A binder to this site on the large ribosomal subunit protein bL25 (rplY) of Marinomonas sp. faces mixed chemistry. Acidic, basic and nonpolar side chains lie close together across strands, a helix and loops, so covering the greasy parts also means finding partners for polar groups that lose their water. The binder here is an antibody Fv. All structures and binding outcomes are computed predictions, with no experimental measurement behind them.

Target sequence: MSLSINAVARTQEGKGASRRLRNEGLVPAVIYGGETAPVSISFKDNELLKAVGTPGFLTGLVEVTVEGKTEQVLVKALQRHPSTGAVMHMDLQRAQADKAITTRVPLSFINAAQSEGVSKQGGRLTVESKLAEVRCLPANLPEVLTVDVIKGQLDQIFHLSDVILPEGVELVSLLKGEDHDQPIARIGKSKR

Starting Fv: VH: QVQLVQSGAEVKKPGASVKLSCKASGYTFTKYYINWVRQAPGKGLEWIARINPNRGKTYYNEKFKGRATLTADKSTSTAYMQLSSLRSEDTAVYFCARDTYYYDSGLYPEYFDYWGQGTTVTVSS VL: DIVMTQSPSSLSASVGDRVTITCKASQDISSYVAWYQQKPGKAPKALIYAASSLQSGVPDRFTGSGSGTDFTLTISSLQPEDFADYFCQQSYDTPYTFGGGTKVEIK

Numbering is sequential along each chain. Antibody residues are marked heavy or light, and unmarked ones are the target's. Each round modifies the parent, the best design so far.

Consider light D28T, which is predicted to worsen binding sharply. In CDR-L1, light Asp28 hydrogen-bonds to target Gln93 and the Thr102 backbone while resting against Ile101 and Thr102. With threonine, the Fv cannot be placed reliably, suggesting that a neutral, branched side chain cannot stand in for this carboxylate. The parent stays.

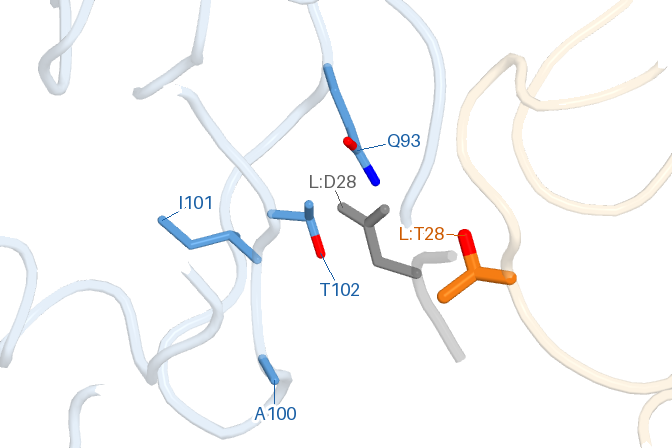
Light D28T beside target Gln93, Ala100, Ile101 and Thr102, with the old side chain gray, the new one orange and target residues blue. Each close-up shows one of several predicted models, with close polar atoms joined by dashes; the text follows the consensus of the predictions, so the two can differ.

The next round, heavy Y33N/Y59N, roughly matches the parent in predicted binding. Both tyrosines lie against target Asp179 and hydrogen-bond to it. Heavy Asn33 keeps its bond, heavy Asn59 turns to the Lys176 backbone, and heavy Tyr103 gains bonds to His159 and Gln182. These may offset the lost ring packing, but the pair is not kept.

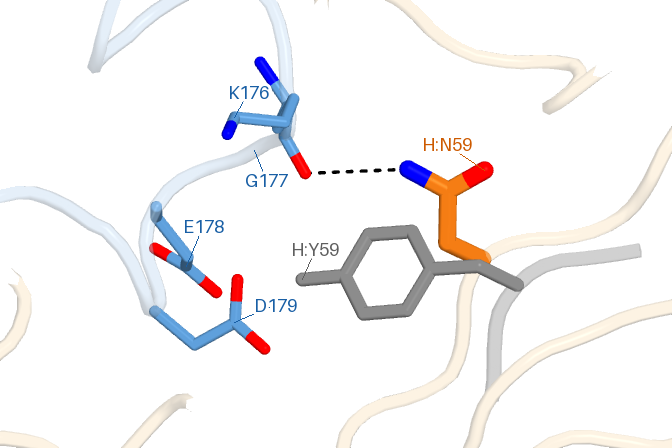
Heavy Y59N near target Lys176, Gly177, Glu178 and Asp179.

With heavy R55S/Y103W/P109D in place, the modelled binder appears to match the parent. None of these CDR-H2 and CDR-H3 positions touches the target consistently before or after, which may explain why such different chemistry matters so little. The starting design remains the parent.

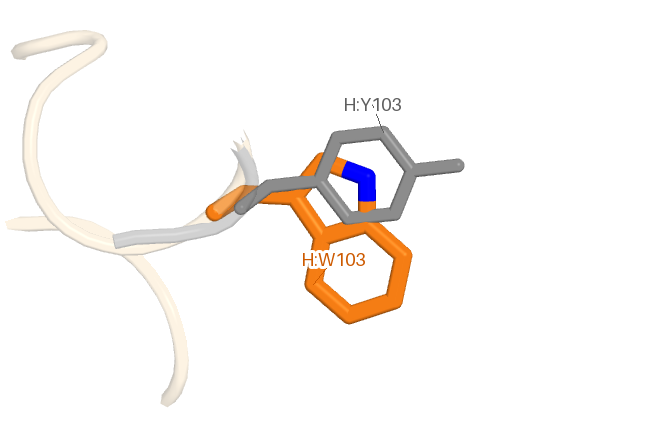
Heavy Y103W, with no target residue close enough to draw.

Consider heavy R55S with light T94Y, which together improve predicted binding. In CDR-L3, light Thr94 has no lasting contact, whereas tyrosine lies against target Lys176, whose long hydrocarbon stem can suit a ring. Heavy Ser55 only grazes Asp179, which gains a hydrogen bond from heavy Asn52 and loses contact with heavy Tyr59. Either substitution could be responsible, and both enter the parent.

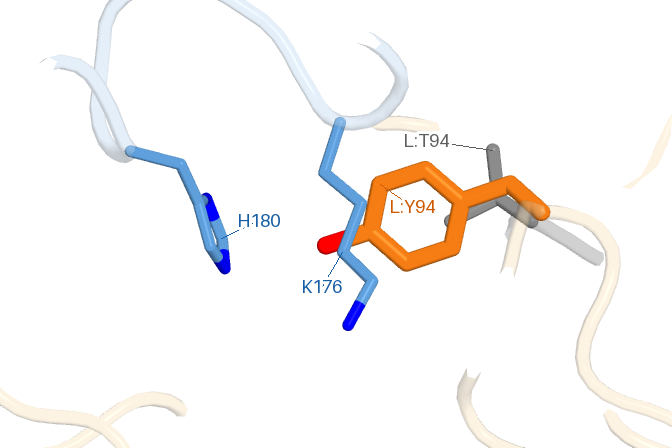
Light T94Y beside target Lys176 and His180.

Light Y92W falls far below the parent in predicted binding. Light Tyr92 hydrogen-bonds to target Thr102 and nestles among that residue, Arg135, Val172 and Leu175. Tryptophan yields no dependable binding geometry and is discarded. The site seems to need tyrosine's particular shape and hydroxyl, beyond mere aromatic character.

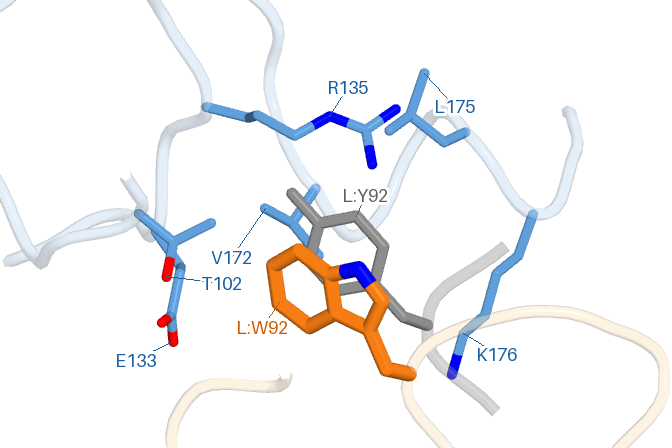
Light Y92W among target Thr102, Arg135, Val172 and Leu175.

With heavy D104E and light D93E/Y94T in place, the binder is predicted to outbind the parent. Light Glu93 keeps aspartate's contact with target Leu175 and adds a salt bridge to Arg135, plausibly through its longer reach. Light Thr94, restored in this new setting, touches Lys176 as the tyrosine does and also hydrogen-bonds to the Leu175 backbone. Heavy position 104 stays unengaged. All three substitutions are carried forward, their separate contributions unknown.

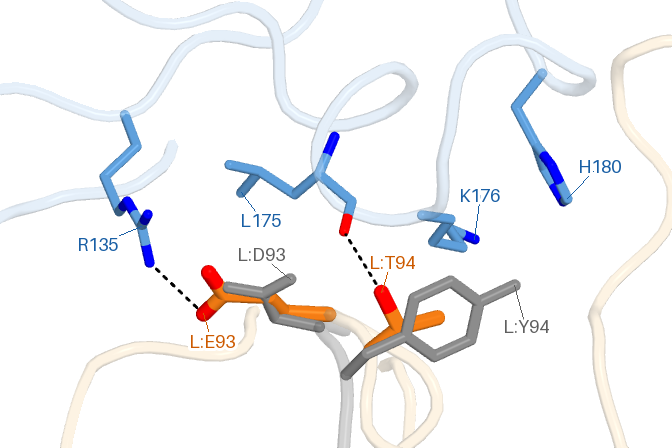
Light D93E/Y94T with target Arg135, Leu175, Lys176 and His180.

Consider heavy Y101W/G106S/L107G, which tends to leave predicted binding alone. In CDR-H3, heavy Trp101 extends tyrosine's contact with target His180 to Gln182, against which heavy Ser106 also settles. Heavy position 107 has no partner either way. Losses elsewhere, including heavy Tyr33's hydrogen bond to Asp179, may cancel the gains, and the parent stands.

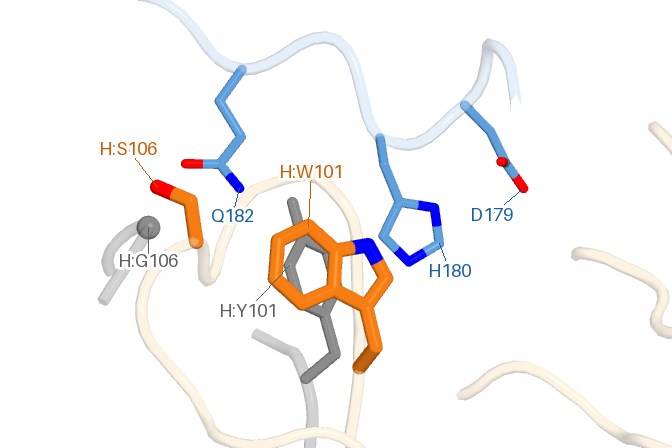
Heavy Y101W/G106S near target Asp179, His180 and Gln182.

The set heavy Y101W/S105P/L107G plus light S31N outperforms the parent in the predictions. Heavy Trp101 again spans target His180 and Gln182, while heavy Pro105 newly brushes Glu128, Ser129, Gln182 and Pro183. Heavy Tyr103 gains a hydrogen bond to His159, and the heavy Glu104 backbone gains one to Gln182. Heavy Gly107 and light Asn31 have no regular partners. Proline may stiffen the loop in a useful shape, though its effect is not isolated. All four join the parent.

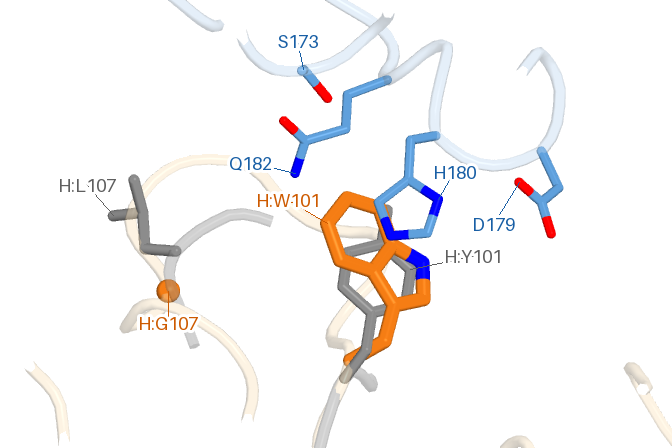
Heavy Y101W/L107G with target Ser173, Asp179, His180 and Gln182.

With heavy S55T/Y102T/G106S in place, computed binding appears level with the parent's. Heavy position 102 bonds to target Gln182 through its backbone, which threonine supplies just as tyrosine does, and the other two positions remain unengaged. Heavy Tyr103 and heavy Glu104 lose contacts with Gln182 at little apparent cost. The set is dropped.

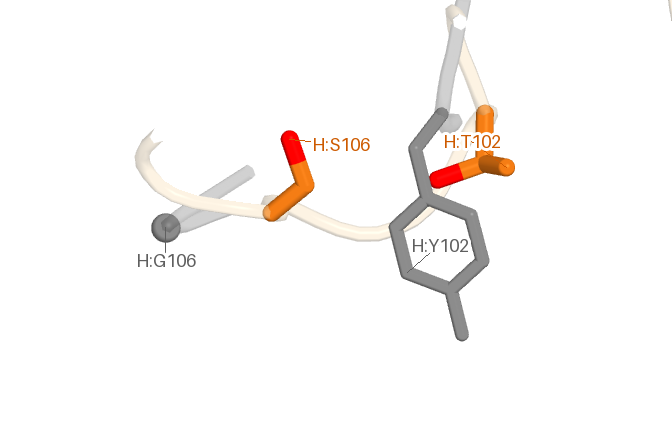
Heavy Y102T/G106S, with no target residue within drawing range.

Consider heavy Y102T/E104N/G106S, which leaves predicted binding about the same. Heavy positions 102 and 104 give up their backbone bonds to target Gln182. In possible compensation, the heavy Ser106 backbone finds target Arg104, and heavy Arg50 bonds to His180. The parent is retained.

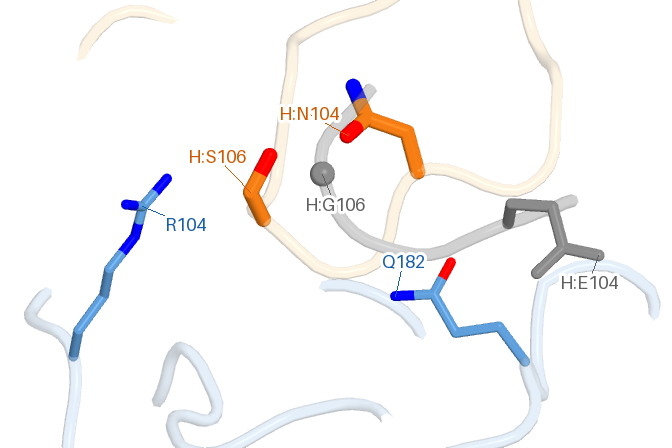
Heavy E104N/G106S near target Arg104 and Gln182.

The pairing of heavy E110W with light Y92V is predicted to underperform the parent badly. Heavy Glu110 forms a salt bridge with target Lys176 and a hydrogen bond with His180. Tryptophan removes that charge, while valine removes the ring and hydroxyl of light Tyr92. No trustworthy complex emerges, either loss might be the cause, and both substitutions are rejected.

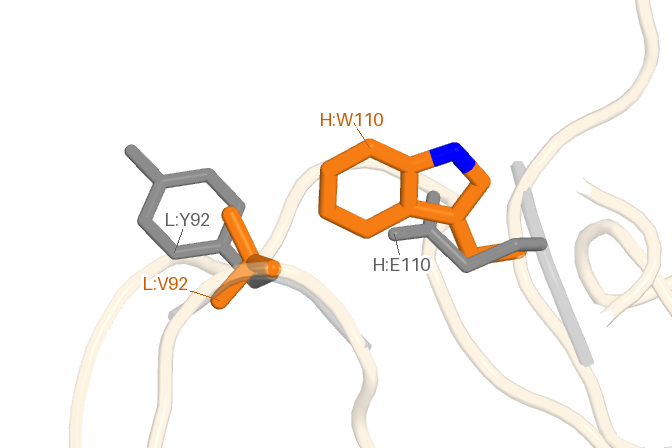
Light Y92V and heavy E110W, with the old binder laid onto the new pose and no target residue near enough to draw.

With heavy Y103I and light Y92D in place, the binder is expected to be far weaker than the parent. Heavy Tyr103 engages target His159, Gln182 and Pro183, and isoleucine has no hydroxyl to offer. Aspartate puts a charge where light Tyr92 meets nonpolar Val172 and Leu175. The complex is too uncertain to reveal new contacts, so these explanations remain inferences. Neither substitution is kept.

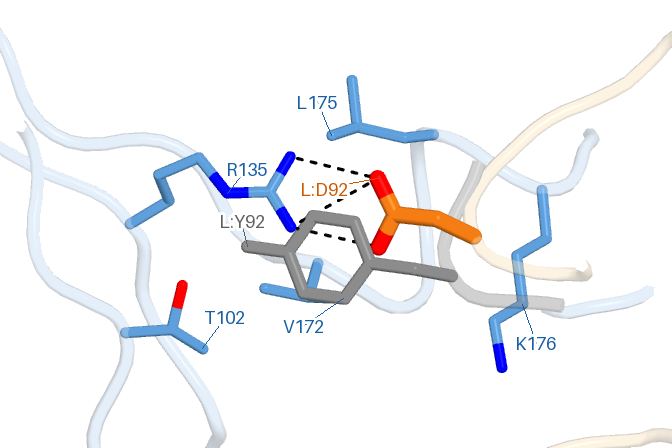
Light Y92D among target Thr102, Arg135, Val172, Leu175 and Lys176.

Consider heavy Y102T/G106S/Y111W, which slightly improves predicted binding. Heavy Thr102 preserves the backbone bond to target Gln182, and the other two positions make no persistent contact before or after. Nearby, heavy Glu104 trades its Gln182 bond for a salt bridge to Arg186, heavy Tyr103 leans onto His159, and heavy Pro105 onto Gln182. The small benefit may therefore come indirectly, from loop shape. This design becomes the parent.

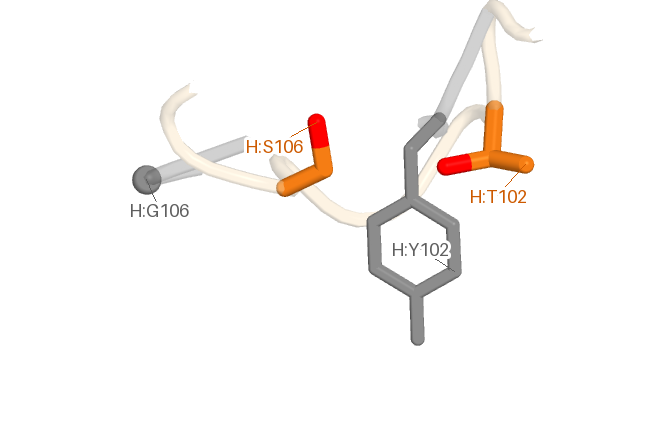
Heavy Y102T/G106S, with no target residue close enough to show.

Heavy W101S combined with light S91Y trails the parent by a wide predicted margin. Heavy Trp101 covers target Asp179, His180 and Gln182, and serine holds none of them. Light Ser91 makes a backbone hydrogen bond to Lys176, which the bulkier tyrosine scarcely contacts. The Fv shifts position, perhaps from losing bulk in one place and gaining it in another. The pair is discarded.

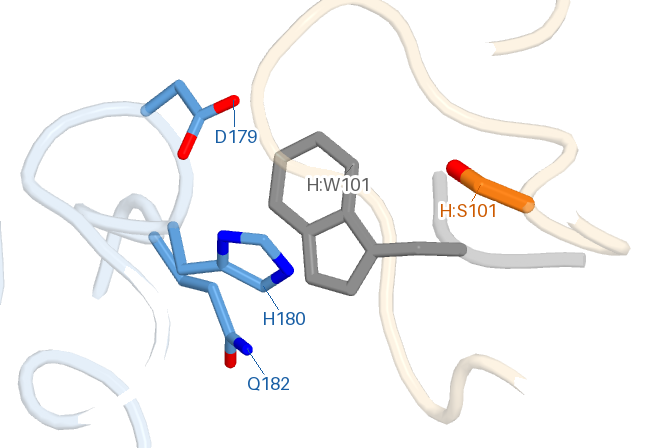
Heavy W101S beside target Asp179, His180 and Gln182.

With heavy W111Y and light S30T in place, the modelled binder appears to underperform the parent. Light Thr30 still touches target Thr102 but loses serine's hydrogen bond to Glu133, perhaps because its methyl group redirects the hydroxyl. Heavy position 111 has no stable target contact either way, yet CDR-H3 loses bonds to His159 and Gln182. Both substitutions could contribute, and neither is kept.

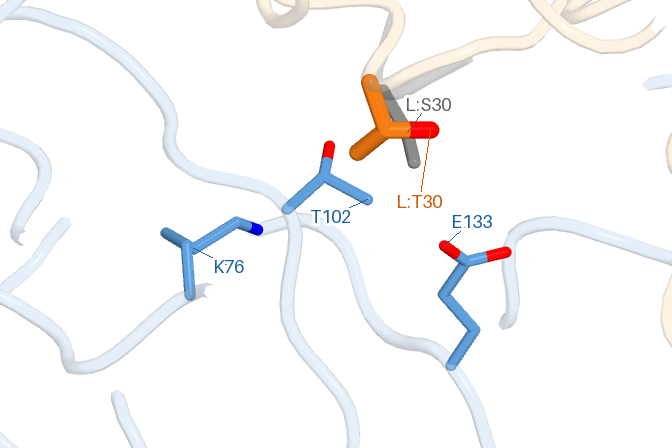
Light S30T near target Lys76, Thr102 and Glu133.

Consider heavy I34M/N35H/W111Y, which tends to worsen predicted binding. None of these residues, old or new, steadily meets the target, so direct contacts do not explain the result. Heavy Thr102 again loses its bond to Gln182, and heavy Tyr103 its packing against His159. That recurrence hints, without proof, that heavy Trp111 supports the loop. The parent stays.

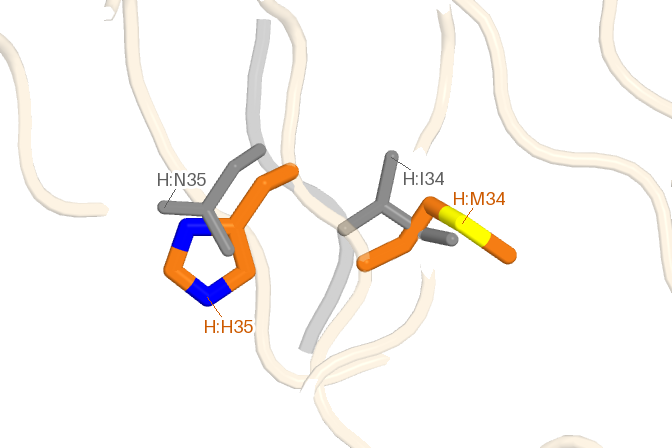
Heavy I34M/N35H, with no target residue near enough to draw.

The best design overall comes from the heavy Y102T/G106S/Y111W round and is predicted to bind far better than the start. It carries heavy R55S/Y101W/Y102T/D104E/S105P/G106S/L107G/Y111W and light S31N/D93E.

Final Fv: VH: QVQLVQSGAEVKKPGASVKLSCKASGYTFTKYYINWVRQAPGKGLEWIARINPNSGKTYYNEKFKGRATLTADKSTSTAYMQLSSLRSEDTAVYFCARDTWTYEPSGYPEWFDYWGQGTTVTVSS VL: DIVMTQSPSSLSASVGDRVTITCKASQDISNYVAWYQQKPGKAPKALIYAASSLQSGVPDRFTGSGSGTDFTLTISSLQPEDFADYFCQQSYETPYTFGGGTKVEIK

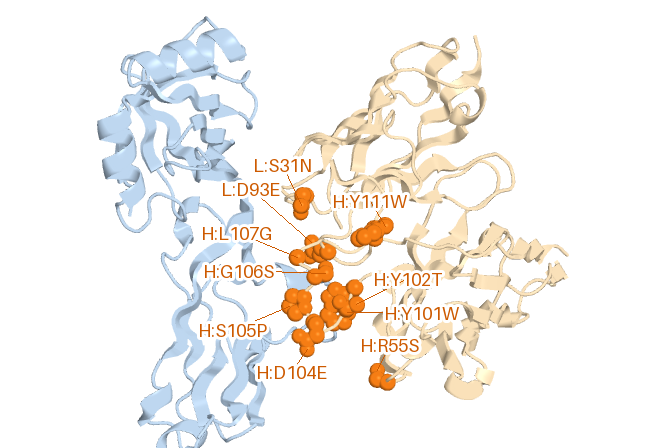
The whole final complex, with the target pale blue, the binder pale orange and side chains that differ from the start as orange spheres.

Against this target, the predictions favor a light chain that fits the strands and helix closely. The clearest preferences are light Asp28, facing target Gln93 and Thr102, and light Tyr92, whose ring and hydroxyl serve a partly nonpolar patch. Evidence from combined substitutions also supports small serines at light 30 and 91, a glutamate at light 93 long enough to reach Arg135, and light Thr94 bonding to the Leu175 backbone.

On the heavy chain, the favored design pairs charges: heavy Glu110 with target Lys176, heavy Arg50 with Asp179, and heavy Glu104 with Arg186. The rings of heavy Tyr33, heavy Trp101 and heavy Tyr103 cover the target loop from Asp179 to Pro183 and nearby His159, while heavy Pro105 and heavy Trp111 may help shape CDR-H3. Heavy positions 55, 102 and 106 look tolerant. The predictions argue against replacing light Asp28 or light Tyr92, even with similar residues. They also suggest, less separably, avoiding the loss of heavy Glu110's charge, smaller side chains at heavy 101 or 111, and extra bulk at light 30 or 91.